# Supplementary Note: Single and paired swaps in an antibody Fv against a PH domain-containing protein

The most distinctive residue of this site is a tryptophan on a helix of the target, a PH domain-containing protein, which both chains of the antibody Fv contacted. Every structure and every outcome below was calculated, not measured in an experiment.

Target sequence: MKEVKPKWILVELKRFDQIMLQISMYDPILGEYEIAGTIRVDESDMESRGAWQKAIEAMNQEHSQQTSSRR

Starting design, heavy and light chains: VH: QVQLKESGPGLVAPSQSLSITCTVSGLSISGEFWNWVRQPPGKGLEWLGMILPGDVTFYNSTLKSRLSISKDNSKSQIFLKMNSLQTIDDARYYCVRLDILSRWLDYWGQGTLVTVSA VL: QAVVTQESALTTSPGETVTLTCRSSTGAVTTSNAANWVQEKPDHLFTGLIGATSNRVPGVPARFSGSLIGDKAALTITGAQTEDEAIYFCALFYSSQWVFGGGTKLTVL

Co-folded model of the target and the binder:
């Protein structure tokens, strides 16, 4: 089965009382994800963590729609 | 050629609300990060907030209760609403694009001047 | 609340190298702060120069470079030009918020 890789991923990495939100973009030429940025948030800041996850999902939906339009 | 243009009311009475529209040409707004920044007369820059794809918003924590950022992708417009204005809110207000890949605040509008006066 | 501090004013001459700095009240500036440098010219003309510490915005002259020096972010202008006379702001990213410095007025005589 061919699985479509999302263009954007968000990975949470815990470090002490902080969470690092690592945003990565898929590079189809290298076949790998490359880090696009990191965001430090307090471990207790569930609102920001959820907001970034929602943003990443929306970015992937935007990319999928553009790709489908072009074929 | 990407262009950003802010349009606002100019003069606002104290305690009233401010609404500013940023109109973007040359770039689709839906996939980009859009920021609002202000500069009070003779002072530096203050970041107000941003709107991301999916209408996800983040605000300056000291102003969060008074701010609302939204957008209309089909009209290529980003909106700032600020409630309960006082003279401390006198400033030139700018919309600014953040490129997520390079993390730069690269395209700036010309700004629109807002004066709070009785 | 984080405070970002810049030199209030610096003077240089055409052809000289000048470095502007950007300090964080929370500690050493790192790449996670995604330091940005923005130029303000009359009348209220703002242009992004550098993002993510060292990434030059396309079209910005190569004489502008960004780096981390010690605990601070830095903008270096190698071979300053008279048109570089401007106010330079840095911005640092903290937990989903941007904080701007007070700006450095660069005079080129």
């Amino acid at each position: 089965m061919k699985e479509v890789k999302p263009k954007w991923i968000l990975v949470e990495l815990k470090r002490f009382d902080q969470i690092m939100l690592q945003i990565s973009m898929y590079d189809p030429i290298l076949g790998e994800y490359e880090i696009a940025g990191t965001i430090r948030v307090d471990e207790s800041d569930m609102e920001s963590r959820g907001a970034w996850q929602k943003a990443i999902e929306a970015m992937n939906q935007e990319h999928s729609q553009q790709t489908s339009s072009r074929r | 050629q990407v262009q950003l243009k802010e349009s606002g009311p100019g003069l606002v009475a104290p305690s009233q609300s401010l609404s500013i529209t940023c109109t973007v040409s040359g770039l689709s707004i839906s996939g980009e990060f859009w920021n609002w920044v202000r500069q009070p007369p003779g002072k530096g820059l203050e970041w107000l907030g941003m709107i991301l794809p999916g209408d996800v918003t983040f605000y300056n924590s000291t102003l969060k209760s008074r701010l609302s950022i939204s957008k209309d992708n089909s009209k290529s417009q980003i909106f700032l609403k600020m409630n309960s204005l006082q003279t401390i809110d006198d400033a030139r207000y700018y919309c600014v694009r953040l490129d997520i890949l390079s993390r730069w605040l690269d395209y700036w509008g010309q700004g629109t001047l807002v004066t709070v006066s009785a | 609340q984080a405070v970002v501090t810049q030199e209030s004013a610096l003077t240089t001459s055409p052809g000289e190298t000048v470095t502007l700095t950007c300090r964080s009240s929370t500690g050493a500036v790192t790449t996670s702060n995604a330091a940005n440098w923005v130029q303000e010219k009359p009348d209220h003309l703002f242009t992004g120069l550098i993002g993510a510490t060292s990434n030059r915005v396309p079209g910005v002259p190569a004489r502008f470079s960004g780096s981390l020096i010690g605990d601070k972010a830095a903008l270096t202008i190698t071979g300053a030009q008279t048109e570089d006379e401007a106010i330079y702001f840095c911005a640092l990213f903290y937990s989903s918020q941007w904080v701007f410095g007070g700006g450095t007025k660069l005079t080129v005589l």

Numbering is sequential along each chain. The tryptophan is target Trp52. In the starting model, heavy Phe33, Met50, Leu52 and Phe58 packed against it, as did light Phe93 and Ser96. Heavy Pro53 and Val56 covered the neighboring helical surface (Ala51, Lys54, Ala55, Ala58 and Met59), while heavy Ser30 hydrogen-bonded to Glu62 and heavy Lys64 formed a salt bridge with Glu47. Heavy Ile100 and Leu101 reached Trp8 on a strand. The light chain also met the strand from Thr38 to Asp42. Each candidate below was compared with the parent, meaning the best design so far.

## 1. Light S32D

With light S32D applied, binding to the target was predicted to be enhanced, and the candidate became the new parent. Light Ser32, in CDR-L1, had hydrogen-bonded to target Thr38. Asp32 instead formed a salt bridge with target Arg40. Pairing a negative side chain with a positive one plausibly explains the gain.

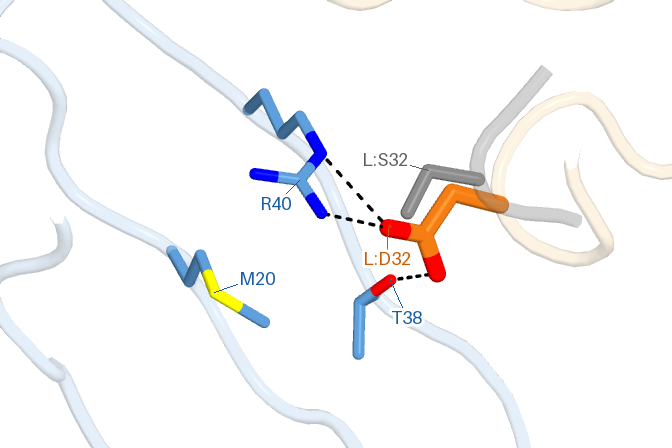
Light S32D beside target Met20, Thr38 and Arg40, with the old side chain in gray, the new one in orange and the target's residues in blue. In every panel, a dashed line is a polar contact in that particular model; the text counts only contacts that most of the models share.

## 2. Light F93R with light S96T

The candidate bearing light F93R and S96T was predicted to underperform the parent by a wide margin, and the parent was kept. Both positions lie in CDR-L3. Phe93 had made slight contact with target Ile39 and Trp52, and Ser96 had hydrogen-bonded to and packed against Trp52. Neither new side chain could be placed reliably, so the contacts do not show which swap did the harm. A charged arginine in place of an aromatic ring may have suited these nonpolar neighbors poorly.

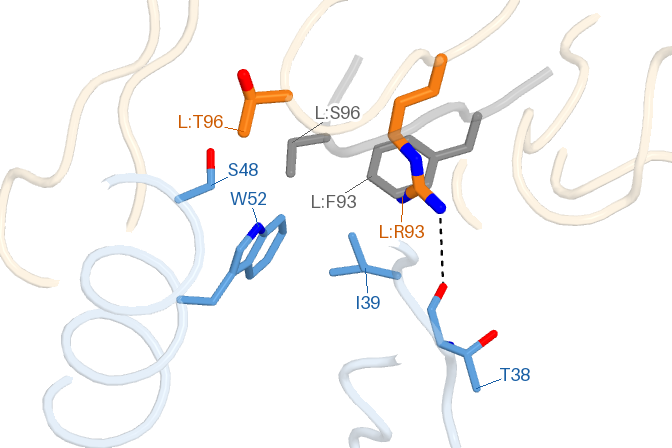
Light F93R and S96T beside target Thr38, Ile39, Ser48 and Trp52.

## 3. Heavy S30N with heavy L101I

Against the target, heavy S30N and L101I together made for a worse binder by prediction, so the parent stayed. In CDR-H1, Ser30 had hydrogen-bonded to target Glu62, whereas Asn30 only packed against it. In CDR-H3, Ile101 kept the contacts of Leu101 with target Trp8 and Met25. The lost hydrogen bond may have contributed, but the two swaps were not separated.

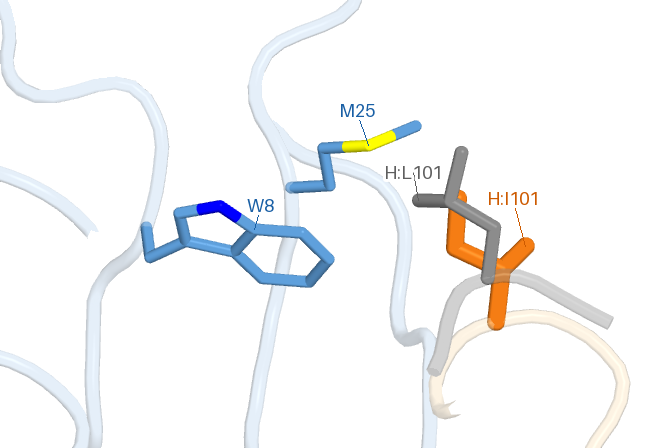
Heavy L101I beside target Trp8 and Met25.

## 4. Light D32N

Given light D32N, the model expected binding that was greatly diminished, and the parent was retained. Asp32 had held a salt bridge with target Arg40; Asn32 packed on Thr38 instead. Light Ser96 also lost its packing on target Trp52. Asparagine is close to aspartate in size but carries no charge, so the missing salt bridge probably contributed, though the size of the drop is not fully explained.

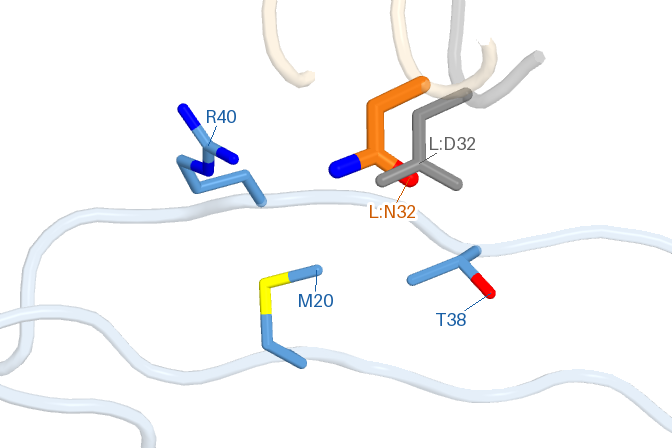
Light D32N beside target Met20, Thr38 and Arg40.

## 5. Heavy G54Y

When heavy G54Y was modeled, the complex with the target was predicted to be strongly destabilized, and the parent was kept. Gly54, in CDR-H2, had only grazed target Lys54 and Ala58. No reliable position was found for Tyr54, so its contacts are unknown. A large ring may simply have been hard to fit where there had been no side chain.

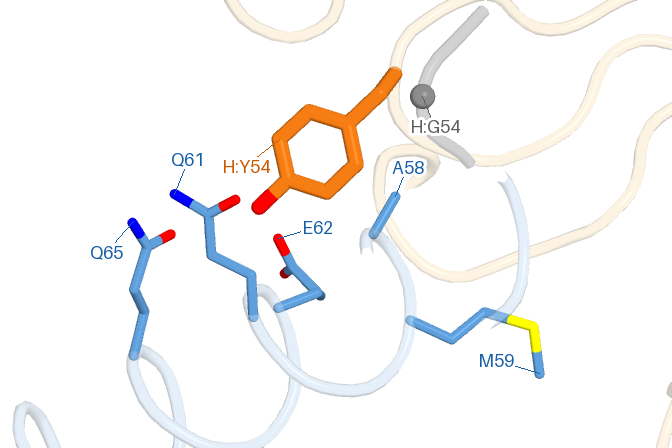
Heavy G54Y, laid onto the earlier design's pose, beside target Ala58, Met59, Gln61, Glu62 and Gln65.

## 6. Heavy M50I

With heavy M50I applied, binding to the target was predicted to be greatly reduced; the parent did not change. Met50, in CDR-H2, had packed against target Trp52. Ile50 made no lasting contact with the target, and light Ser96 lost its packing on the same tryptophan. Isoleucine is also nonpolar but shorter, so it may not have reached the ring.

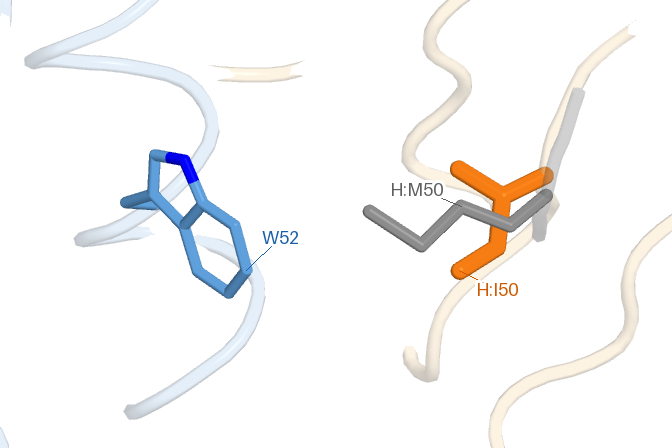
Heavy M50I beside target Trp52.

## 7. Heavy S28N with heavy V56L

The candidate bearing heavy S28N and V56L was predicted to underperform the parent by far, and was not carried forward. Ser28, in CDR-H1, had no consistent contact with the target, while Val56, in CDR-H2, had packed against target Ala51, Lys54 and Ala55. Neither replacement was placed with confidence. The contacts therefore offer no explanation, and the loss cannot be assigned to either swap.

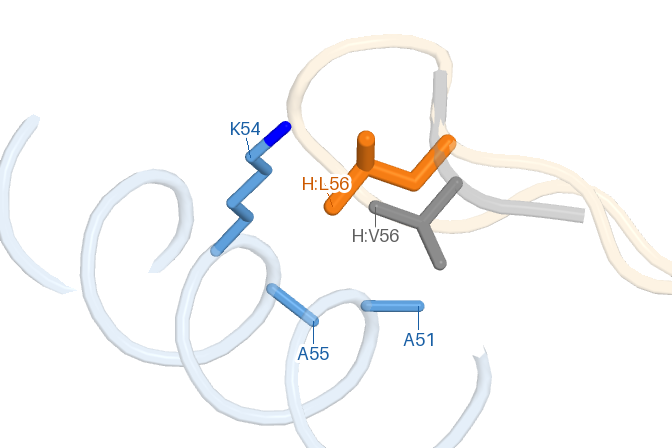
Heavy V56L beside target Ala51, Lys54 and Ala55.

## 8. Heavy V56T

Against the target, heavy V56T made for a worse binder by prediction, and the parent stayed in place. Val56 had packed against target Ala51, Lys54 and Ala55; Thr56 kept only Ala51. Threonine is similar in size to valine but more polar, which may have suited this largely nonpolar patch less well.

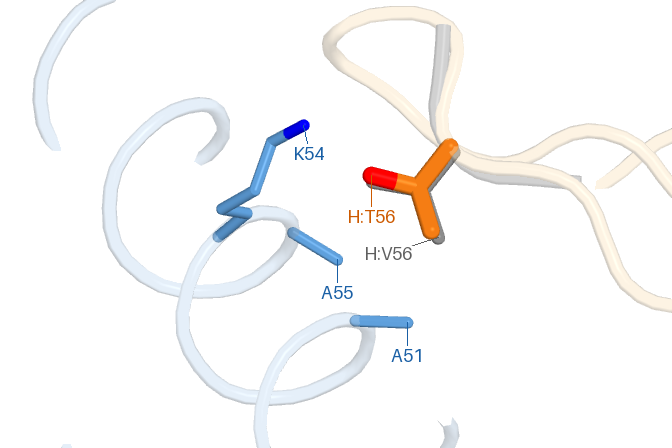
Heavy V56T beside target Ala51, Lys54 and Ala55.

## 9. Light S95K

Given light S95K, the model expected improved binding, and this candidate became the new parent. Ser95, in CDR-L3, had used its side chain to hydrogen-bond to the backbone of target Arg40. Lys95 instead formed a salt bridge with target Asp42, and heavy Lys64 regained its salt bridge with Glu47. The new pairing of opposite charges at Asp42 is a likely contributor.

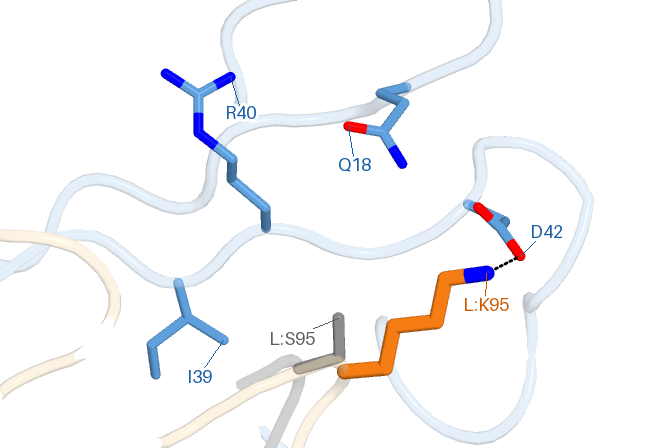
Light S95K beside target Gln18, Ile39, Arg40 and Asp42.

## 10. Heavy I100F with light A34Y

When heavy I100F and light A34Y were modeled together, the complex with the target was predicted to be stabilized, and both swaps passed into the new parent. In CDR-H3, Ile100 had packed against target Trp8 and Met59; Phe100 kept both and added Ile23. In CDR-L1, Ala34 had no consistent contact, whereas the Tyr34 side chain hydrogen-bonded to the backbone of Thr38. The larger nonpolar surface and the new hydrogen bond could each have helped, but this candidate cannot divide the credit.

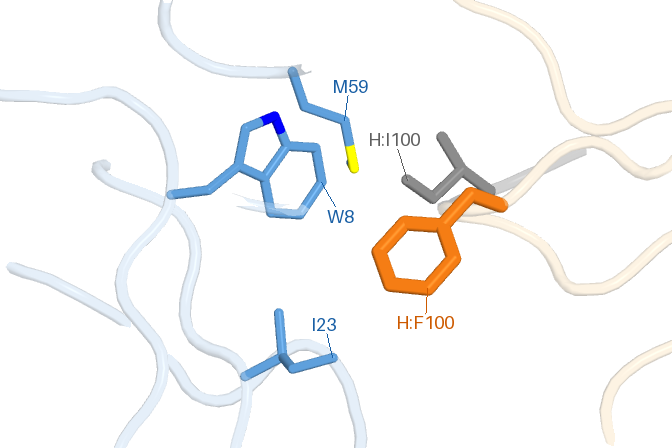
Heavy I100F beside target Trp8, Ile23 and Met59.

## 11. Light Y34F

With light Y34F applied, binding to the target was predicted to be maintained at about the same level, so the parent was kept. Phe34 gave up the hydrogen bond to the backbone of target Thr38 and packed on Gly37. Nearby, light Asp32 exchanged its hydrogen bond to Thr38 for packing, and light Lys95 added packing on Asp42. These new contacts may have offset the lost hydrogen bonds.

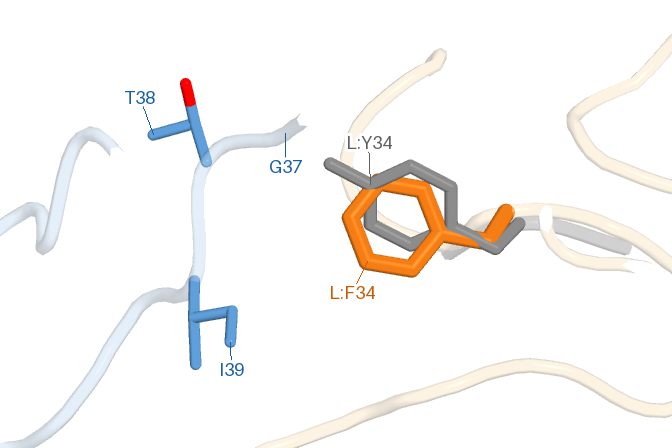
Light Y34F beside target Gly37, Thr38 and Ile39.

## 12. Heavy G54L

The candidate bearing heavy G54L was predicted to underperform the parent by a wide margin, and the parent remained. Leu54 gained packing on target Ala58, but heavy Leu52 lost Ala55 and heavy Pro53 lost Met59. The added bulk may have disturbed its neighbors in CDR-H2, costing more than it gained. Light Lys95 also packed on Asp42, without evident benefit.

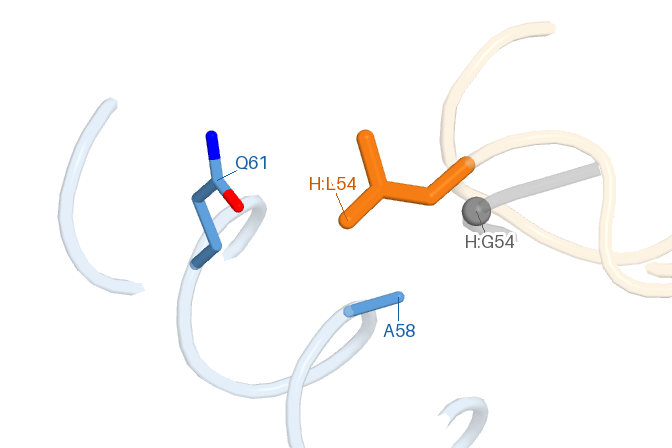
Heavy G54L beside target Ala58 and Gln61.

## 13. Light Y34W

Against the target, light Y34W made for an essentially unchanged binder by prediction, and the parent stayed. Trp34 lost the hydrogen bond to the Thr38 backbone but packed on target Ile39. Light Asp32 again traded its hydrogen bond to Thr38 for packing, light Lys95 packed on Asp42, and heavy Arg103 hydrogen-bonded to the backbone of Ala36. Gains and losses appear to have roughly balanced.

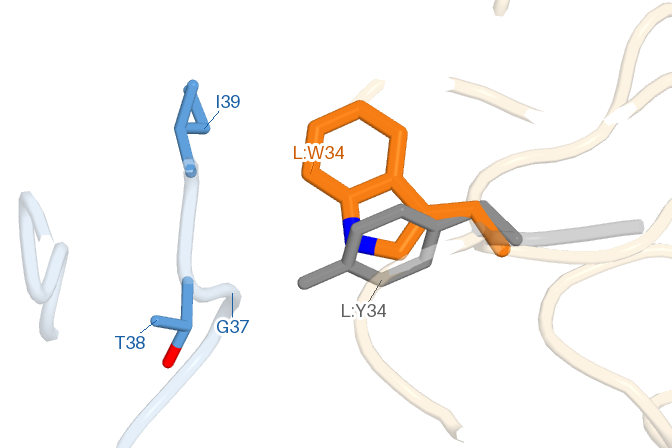
Light Y34W beside target Gly37, Thr38 and Ile39.

## 14. Light D32L

Given light D32L, the model expected binding that was about unaltered, and the parent was retained. Asp32 had hydrogen-bonded to target Thr38 and formed a salt bridge with Arg40. Leu32 lost both but packed on the same two residues. In this parent, nonpolar packing may have made up for the missing charge, something Asn32 had not managed in an earlier one.

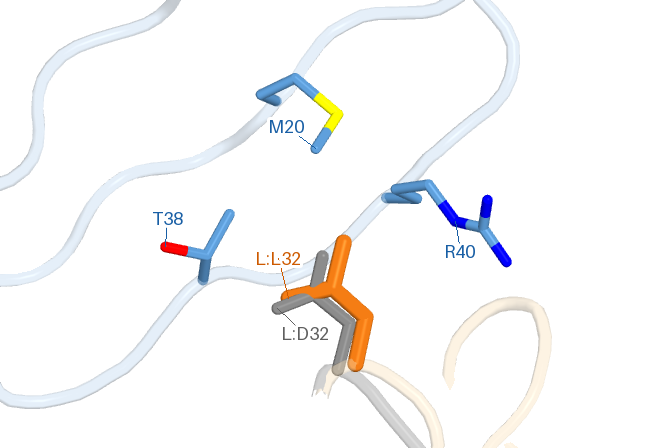
Light D32L beside target Met20, Thr38 and Arg40.

## 15. Heavy V56H

When heavy V56H was modeled, the complex with the target was predicted to be destabilized, and the parent was kept. His56 hydrogen-bonded to target Glu47 and packed on Glu47 and Ala51, but the contacts of Val56 with Lys54 and Ala55 were gone. Heavy Lys64 also lost its salt bridge with Glu47. The new polar contact probably did not repay these losses.

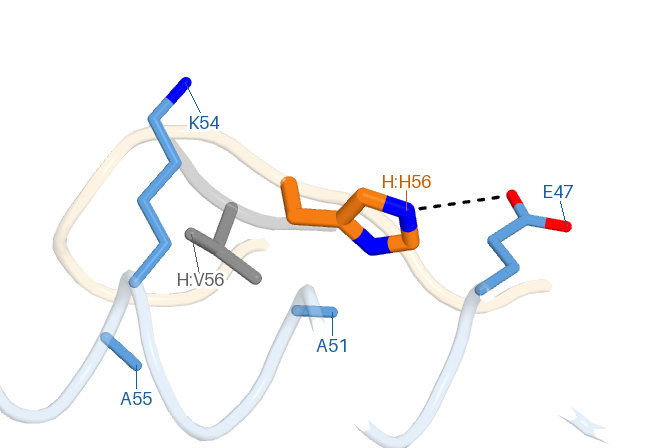
Heavy V56H beside target Glu47, Ala51, Lys54 and Ala55.

## 16. Heavy L52M with heavy F100L

With heavy L52M and F100L applied, binding to the target was predicted to be reduced, and the parent did not change. Met52 kept the packing of Leu52 on target Trp52 and Ala55. Leu100 still packed on Trp8 and Met59 but lost Ile23, which Phe100 had reached. That smaller contact surface may have mattered, although the swaps were not tested apart.

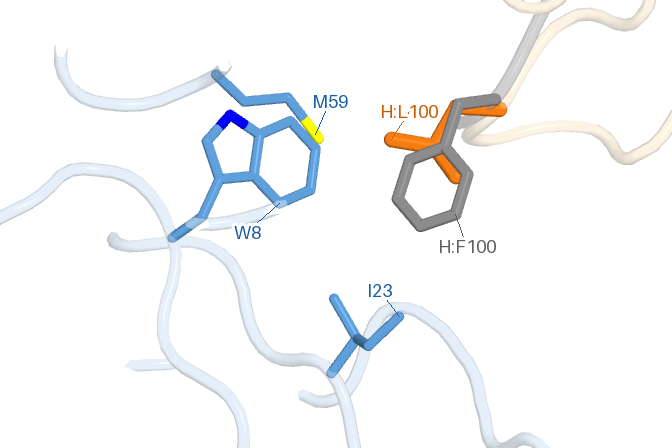
Heavy F100L beside target Trp8, Ile23 and Met59.

## 17. Heavy G31R

The candidate bearing heavy G31R was predicted to perform much like the parent, which was kept. Gly31, in CDR-H1, had only brushed target Glu62. Arg31 packed on Glu62 and hydrogen-bonded to Gln66, while light Lys95 added packing on Asp42. The contacts do not explain why these additions brought no predicted gain.

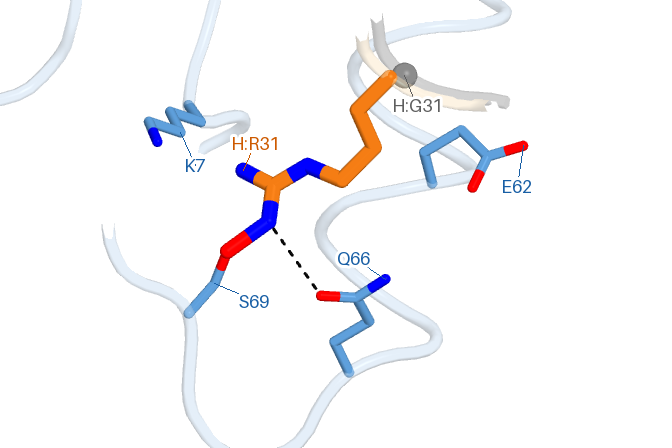
Heavy G31R beside target Lys7, Glu62, Gln66 and Ser69.

## 18. Heavy R103N

Against the target, heavy R103N made for a nearly unchanged binder by prediction, and the parent stayed. Arg103, in CDR-H3, had made only slight contact with target Ala36 and Gly37, and Asn103 made none that lasted. Light Lys95 gained packing on Asp42. With so little contact to lose, a small effect is unsurprising.

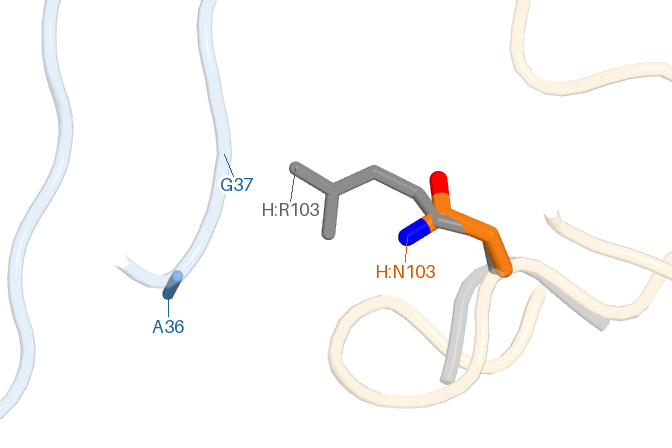
Heavy R103N beside target Ala36 and Gly37.

## The final design

The best design was the parent established by candidate 10. It carried light S32D, A34Y and S95K and heavy I100F, and was predicted to bind far better than the starting design.

Final design, heavy and light chains: VH: QVQLKESGPGLVAPSQSLSITCTVSGLSISGEFWNWVRQPPGKGLEWLGMILPGDVTFYNSTLKSRLSISKDNSKSQIFLKMNSLQTIDDARYYCVRLDFLSRWLDYWGQGTLVTVSA VL: QAVVTQESALTTSPGETVTLTCRSSTGAVTTDNYANWVQEKPDHLFTGLIGATSNRVPGVPARFSGSLIGDKAALTITGAQTEDEAIYFCALFYKSQWVFGGGTKLTVL

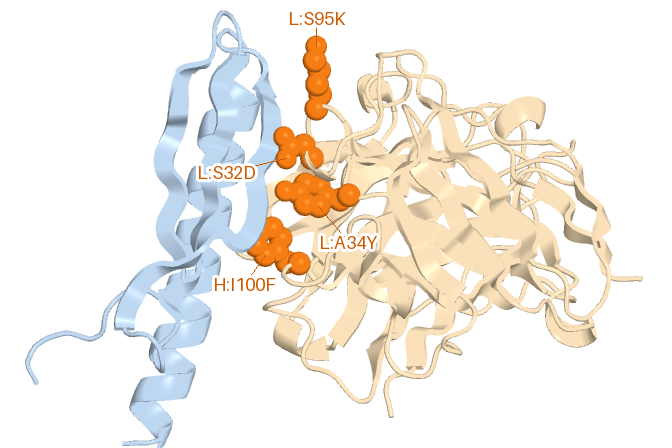
The whole final complex, with the target in pale blue, the binder in pale orange and the side chains that differ from the start as orange spheres.

## What this target wants from a binder

The predictions favored a nonpolar center around target Trp52 with charged contacts at its edges. Heavy Met50 was the clearest requirement there: the shorter isoleucine lost the tryptophan and much of the predicted binding. Heavy position 56 favored valine, whose packing on Ala51, Lys54 and Ala55 was only partly kept by threonine or histidine; leucine was tried only alongside another swap, so its own effect is unknown. Heavy Gly54 was best left without a side chain, since both tyrosine and leucine were predicted to be very costly.

At heavy position 100, the evidence leaned toward a large aromatic side chain against Trp8, Ile23 and Met59, though both tests there were paired with other swaps. Keeping heavy Ser30, light Phe93 and light Ser96 was also the cautious choice, as their replacements were tried only in losing pairs.

On the strand side, light position 95 favored lysine, facing Asp42. Light position 32 favored aspartate, facing Arg40; leucine served about as well in the later parent, while asparagine did badly in an earlier one. Light position 34 accepted tyrosine, phenylalanine or tryptophan almost equally, so an aromatic ring appeared to suffice without the tyrosine hydrogen bond. Heavy positions 31 and 103 tolerated change with little predicted effect. Above all, the predictions advised against adding bulk at heavy position 54 or giving up nonpolar contact with the helix, even when a swap offered a new contact in return.